# Minibinder variants against a Sutterella phage tail assembly protein

A loop phenylalanine, ringed by side chains from two binder helices, was the most distinctive residue of the modelled site on this phage tail assembly protein from Sutterella. The binder was a 63-residue miniprotein. All structures were predicted and all outcomes computed from their interfaces, with nothing measured.

Target sequence: MIYALTTPIEIAGKEVTELDLKEERLDTKLIKRLGFPFTVGADLTPAPRPSVCADYITRLAAISPSEVEKLSPRDFMAICWALISFFGEQAGSTSQD

Starting binder: SRARLRLLMPIVSYLKSILRGLGPEEIDDFESMLKEFYANDKSKDLKRLIEESLADIDEVRAQ

A model of the two together, with the target as the first chain:
Amino acid sequence: MIYALTTPIEIAGKEVTELDLKEERLDTKLIKRLGFPFTVGADLTPAPRPSVCADYITRLAAISPSEVEKLSPRDFMAICWALISFFGEQAGSTSQD
Amino acid sequence: SRARLRLLMPIVSYLKSILRGLGPEEIDDFESMLKEFYANDKSKDLKRLIEESLADIDEVRAQ
């Protein structure tokens, strides 16, 4: 899934305006290594686990932890929610539009 | 509750489909999540999916 950044970041001296979150890199080996990137709150609403989500982003987008830290808070949280959607049947939906 | 059902049903369905590839810690977390949902949601469709998922967990642990 291609996520268009609202705030571009710099990677290796170049401006990056989008991240490719490769859904095919999500598998049971990764899930066993990192755990689930979300928790369930008392209201039964899944919520992102930011530190775990950051680890997923490094692996799905093939960027370093320091590069993930360059993401704006808005872009980081939007990507976290997109990551949670990979755990659902709605991966083929029009949600990115 | 309907909005939670829209988000929760796909997550439960996906985790159920990959259950046999999960580690023990992930299975424990999944079970805890299922029990919390079951105790606190009135959706019959979600409860049926949870019952099936808990039965699958029991089967995997018995192997």

That phenylalanine, target F36, touched binder L15, E26, D29 and F30. The binder's first helix also reached target T28, F38, P46 and F87, while its second ran along target F38, V40 and L44. Each mutant was made from and compared with the reference, meaning the best design up to that point, initially the starting binder.

1. I18Y, in the first helix, was predicted to be damaging. The isoleucine had rested against target T28, and with tyrosine the binder could not be placed reliably. The ring may have been too bulky for this spot.

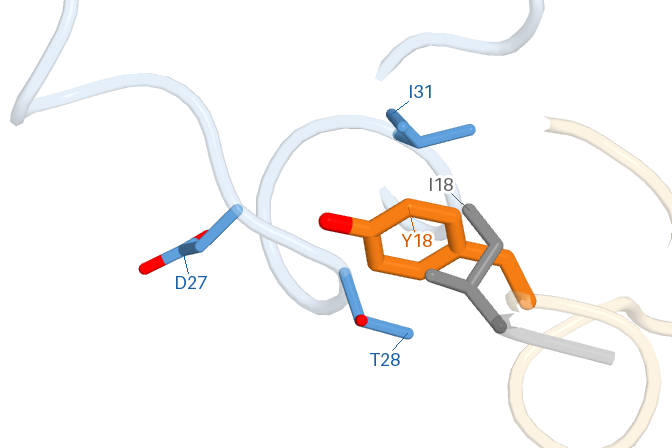
I18Y beside target D27, T28 and I31, with the old side chain gray, the new one orange and target residues blue. In every panel, a dashed line is a polar contact in that particular model; the text counts only contacts that most of the models share.

2. R4Q, early in the first helix, was predicted to be tolerated, and the reference stayed. Arginine had hydrogen-bonded to the backbone of target D43 and leaned on target L44. Glutamine touched target T45 instead, and binder I11 picked up target F87, perhaps offsetting the loss.

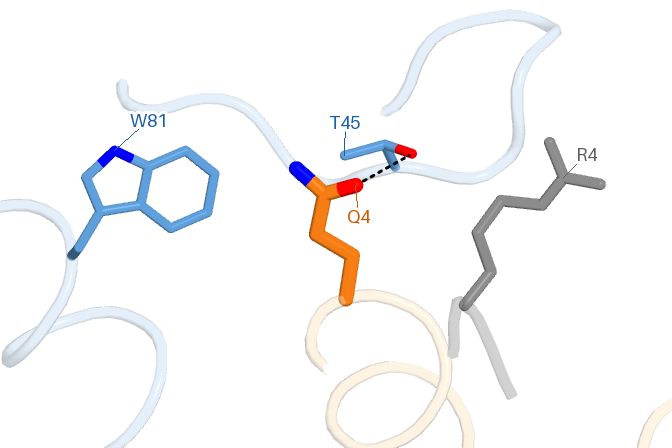
R4Q near target T45 and W81, with the old binder laid onto the new pose.

3. The prediction for I11K was damaging. This first-helix isoleucine had packed against target F38, and the lysine mutant had no dependable pose. Burying a charge beside an aromatic ring was probably costly.

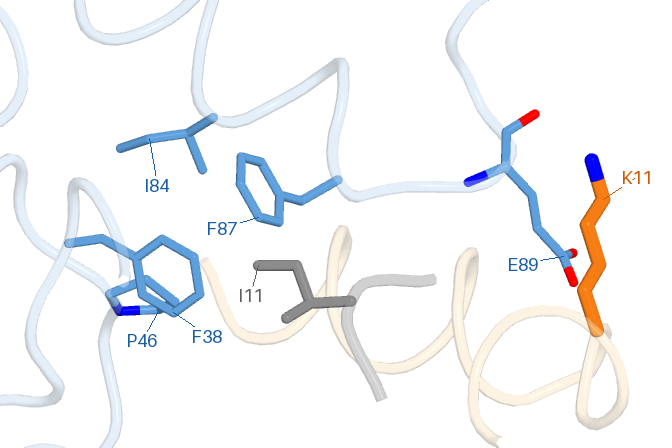
I11K laid onto the earlier pose, among target F38, P46, I84 and F87.

4. Y14R, in the first helix, was also predicted to be damaging. Tyrosine had lain against target F87, whereas arginine left the binder's placement uncertain. A flexible, charged chain seemed a poor substitute for contact between rings.

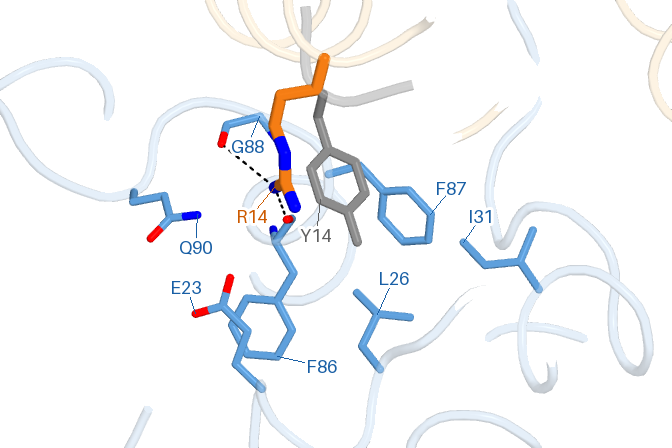
Y14R with target L26, I31, F86 and F87.

5. G23D, in the loop after the first helix, came out as damaging in the prediction. Glycine had only grazed target K32, and although aspartate might pair with a lysine, no trustworthy pose emerged. The contacts did not explain this, but the turn may have needed glycine's backbone freedom.

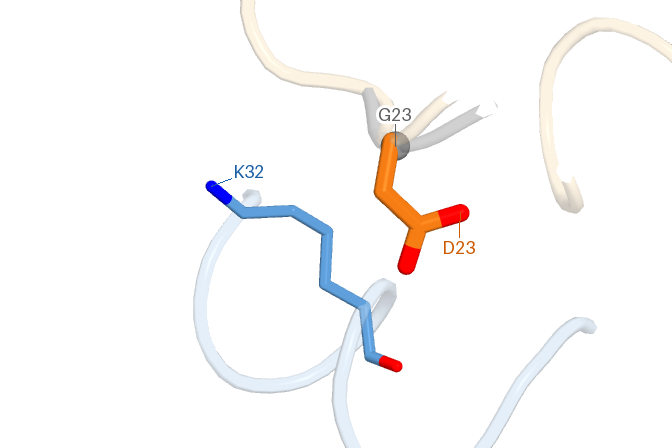
G23D laid onto the earlier pose, beside target K32.

6. P10S/I18Y was predicted to be damaging. These first-helix positions had touched target G88 and T28, respectively, and the mutant's binding arrangement was unresolved. Because I18Y had been damaging alone, the serine's effect remained unknown.

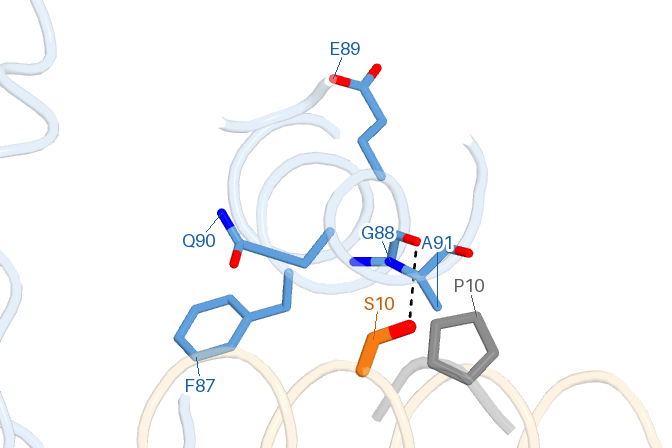
P10S beside target F87, G88 and E89.

7. F37I, in the second helix, was predicted to be strongly advantageous and became the reference. Isoleucine kept the ring's contacts with target V40 and L44, while binder L5 gained target L44, binder L8 gained target V40, and binder I11 gained target F87. The smaller, branched side chain probably fitted this aliphatic patch better and let the first helix settle closer.

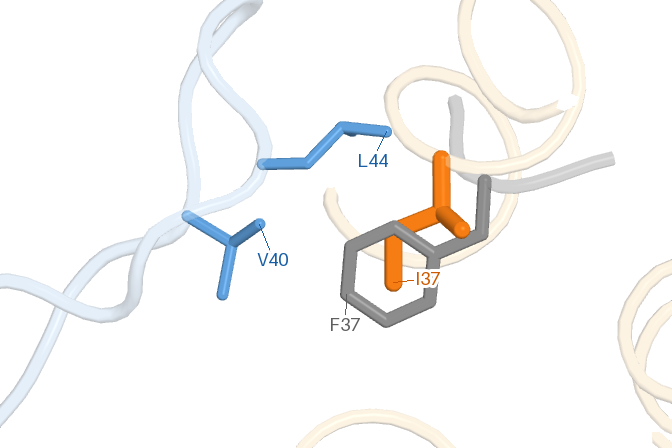
F37I with target V40 and L44.

8. On the new reference, I18A was predicted to be damaging. Alanine scarcely reached target T28, where isoleucine had packed, and among several shifts elsewhere binder L5 lost target L44. Together with I18Y, this suggested a need for a medium-sized side chain.

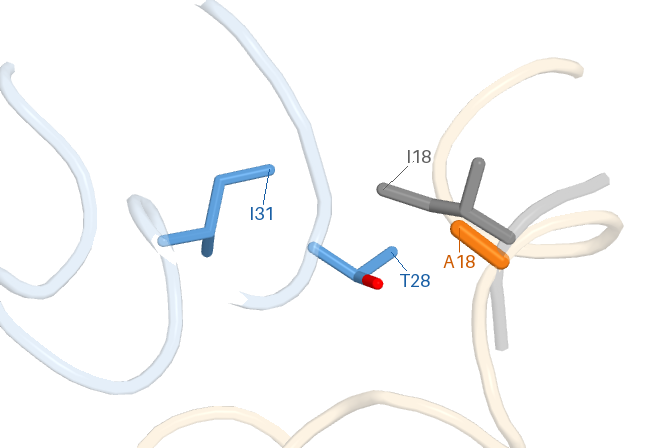
I18A with target T28 and I31.

9. A damaging effect was predicted for L15V/G21H, both in the first helix. Leucine had spanned target F36 and F87, but the shorter valine reached only the former. Histidine packed against target T28, which glycine had merely brushed. Binder D29 gained a salt bridge to target R49, and binder L8 lost target P46. Lost hydrophobic packing may have outweighed the gains, though neither change was tested alone.

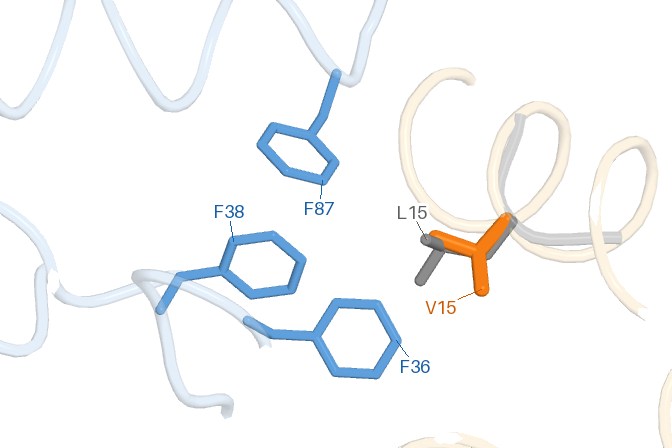
L15V among target F36, F38 and F87.

10. L15Q was predicted to be severely damaging. With leucine gone from between target F36 and F87, the binder had no reliable placement. Glutamine is similar in size, so the likely problem was its polar amide among aromatic rings.

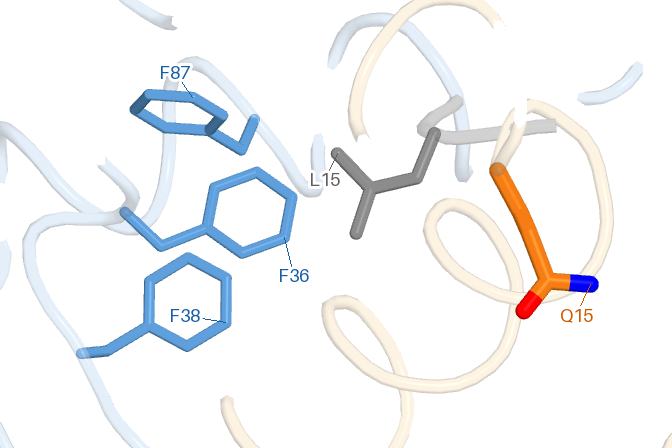
L15Q among target F36, F38 and F87.

11. Y14R, now on the F37I background, was predicted to be highly damaging. Tyrosine had touched target F87 and A91, and arginine kept only the phenylalanine. Simply reaching that ring was apparently no replacement for a broad aromatic face.

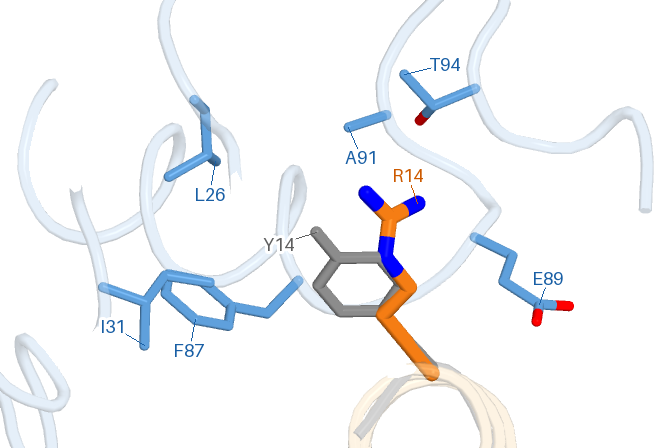
Y14R with target L26, I31, F87 and A91.

12. For P10T, the predicted effect was strongly damaging. Threonine kept proline's contact with target G88, hydrogen-bonded to that residue's backbone and touched target A91. Binder L7 gained target P46, but binder R4, L5 and Y14 lost target W81, L44 and A91, respectively. Proline may have shaped the first helix in a way that mattered more than the added bond.

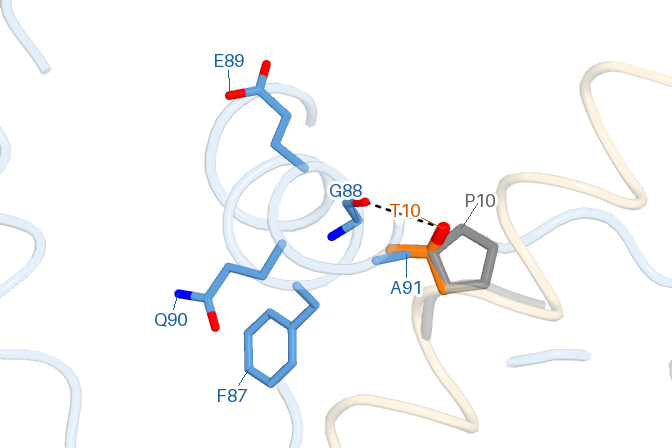
P10T beside target G88, E89 and A91.

13. Y14I was predicted to be severely damaging. The ring that had met target F87 and A91 was gone, and the complex could not be modelled with confidence. Since isoleucine fared poorly as arginine had, hydrophobicity alone seemed insufficient, pointing to tyrosine's shape and reach.

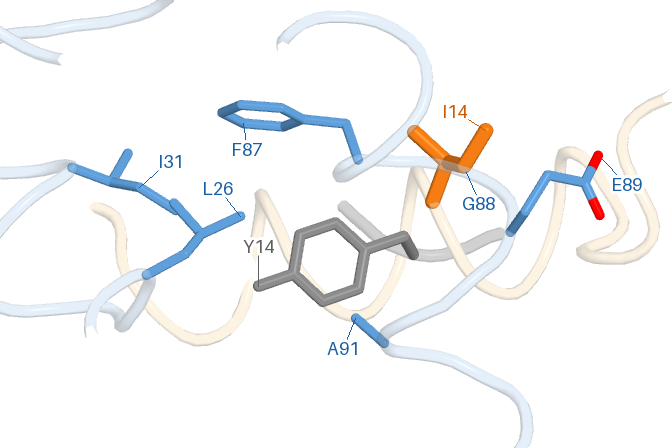
Y14I laid onto the earlier pose, near target I31, F87 and A91.

14. E36K, in the second helix, was predicted to be tolerated and was not kept. Glutamate had touched target G41 and A42 and hydrogen-bonded to the latter's backbone, while lysine only skimmed target V40 and L44. Neither the bond nor the negative charge appeared essential.

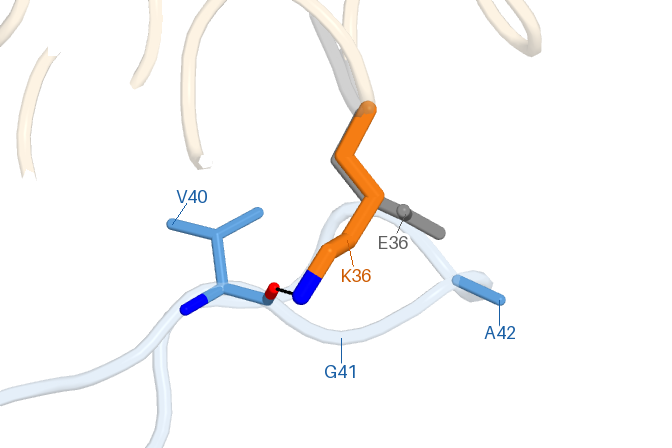
E36K beside target V40, G41 and A42.

15. Together, I11V/E26Q were predicted to be damaging. Valine still touched target F38 and F87. In the second helix, glutamine kept target F36, added target K32 and G35, and hydrogen-bonded to that lysine's backbone. These contacts did not account for the decline. Valine may have filled its space less well, but the changes were not separated.

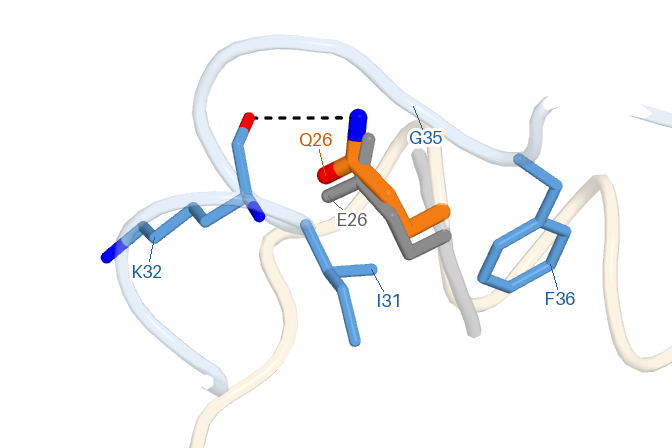
E26Q with target K32, G35 and F36.

16. E36V/D41I was predicted to be advantageous, and both changes joined F37I in the reference. Valine kept target G41 but gave up glutamate's packing and hydrogen bond with target A42. In the loop after the second helix, isoleucine replaced aspartate against target L44, and elsewhere binder L22 gained target I31. Nonpolar groups plausibly suited this hydrophobic loop better than acids, although neither change could be credited alone.

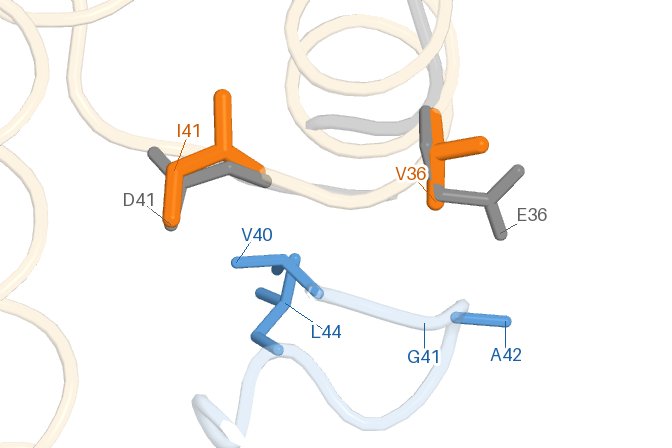
E36V/D41I with target V40, G41, A42 and L44.

17. The prediction for I11M was advantageous, and the change was carried forward. Isoleucine had touched target F38 and F87, whereas methionine touched target F38 and P46. Binder Y14, L15 and L22 lost target A91, F87 and I31, respectively, so the benefit probably lay in fit. A long, flexible side chain could extend along the hydrophobic surface without bringing lysine's charge.

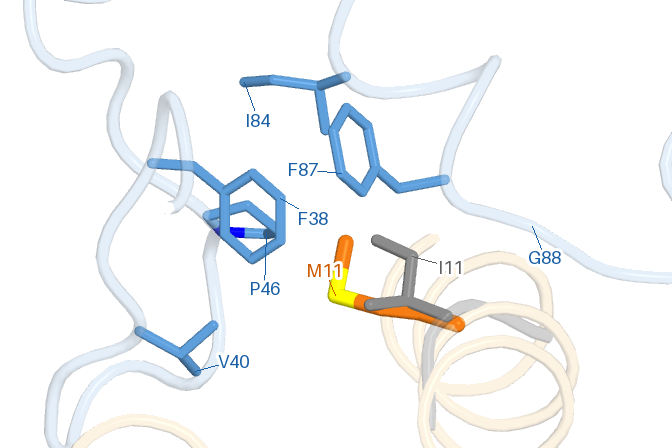
I11M among target F38, V40, P46 and F87.

18. E26I was predicted to be tolerated, leaving the reference unchanged. Isoleucine kept glutamate's contact with target F36 and added target K32. Shifts elsewhere may have cancelled out: binder L15 regained target F87, for example, while binder M11 lost target P46 and binder L22 lost target F36.

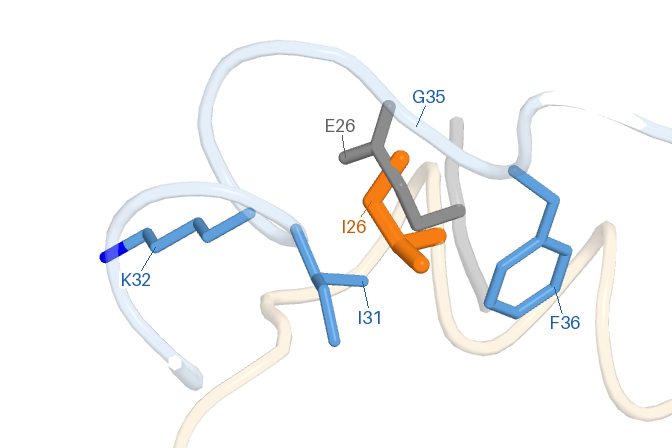
E26I with target I31, K32, G35 and F36.

The best design overall was mutant 17, carrying I11M/E36V/F37I/D41I. This combination was predicted to be strongly advantageous over the start, and its interface was modelled with confidence.

Final binder: SRARLRLLMPMVSYLKSILRGLGPEEIDDFESMLKVIYANIKSKDLKRLIEESLADIDEVRAQ

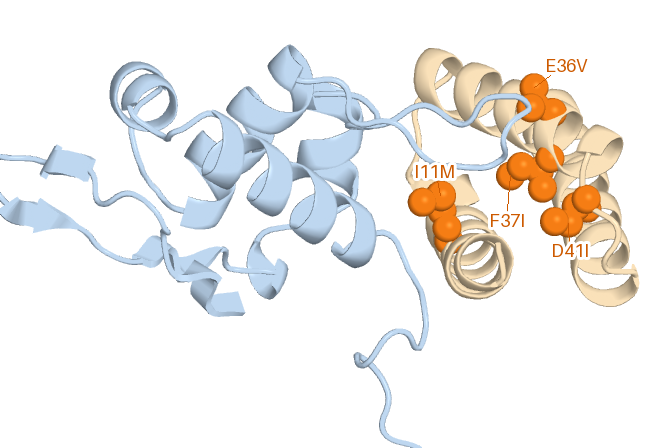
The whole final complex, with the target pale blue, the binder pale orange and the side chains of I11M/E36V/F37I/D41I as orange spheres.

The predictions favored a binder that covered target F36, F38, V40, L44 and F87 with well-sized, largely nonpolar side chains. On the binder's first helix, that meant proline at 10 against target G88, methionine at 11 against target F38 and P46, tyrosine at 14 against target F87, leucine at 15 against target F36, and isoleucine at 18 against target T28. On the second helix, isoleucine at 37 suited target V40 and L44 far better than phenylalanine, and valine at 36 helped as a pair with isoleucine at loop position 41. Binder positions 4 and 26 allowed some variation.

The predictions disfavored charge at binder position 11, a polar residue at 15, loss of the ring at 14, a much larger or smaller residue at 18, and aspartate in place of the glycine at 23. They also favored keeping the existing packing over trading it for an extra hydrogen bond or salt bridge.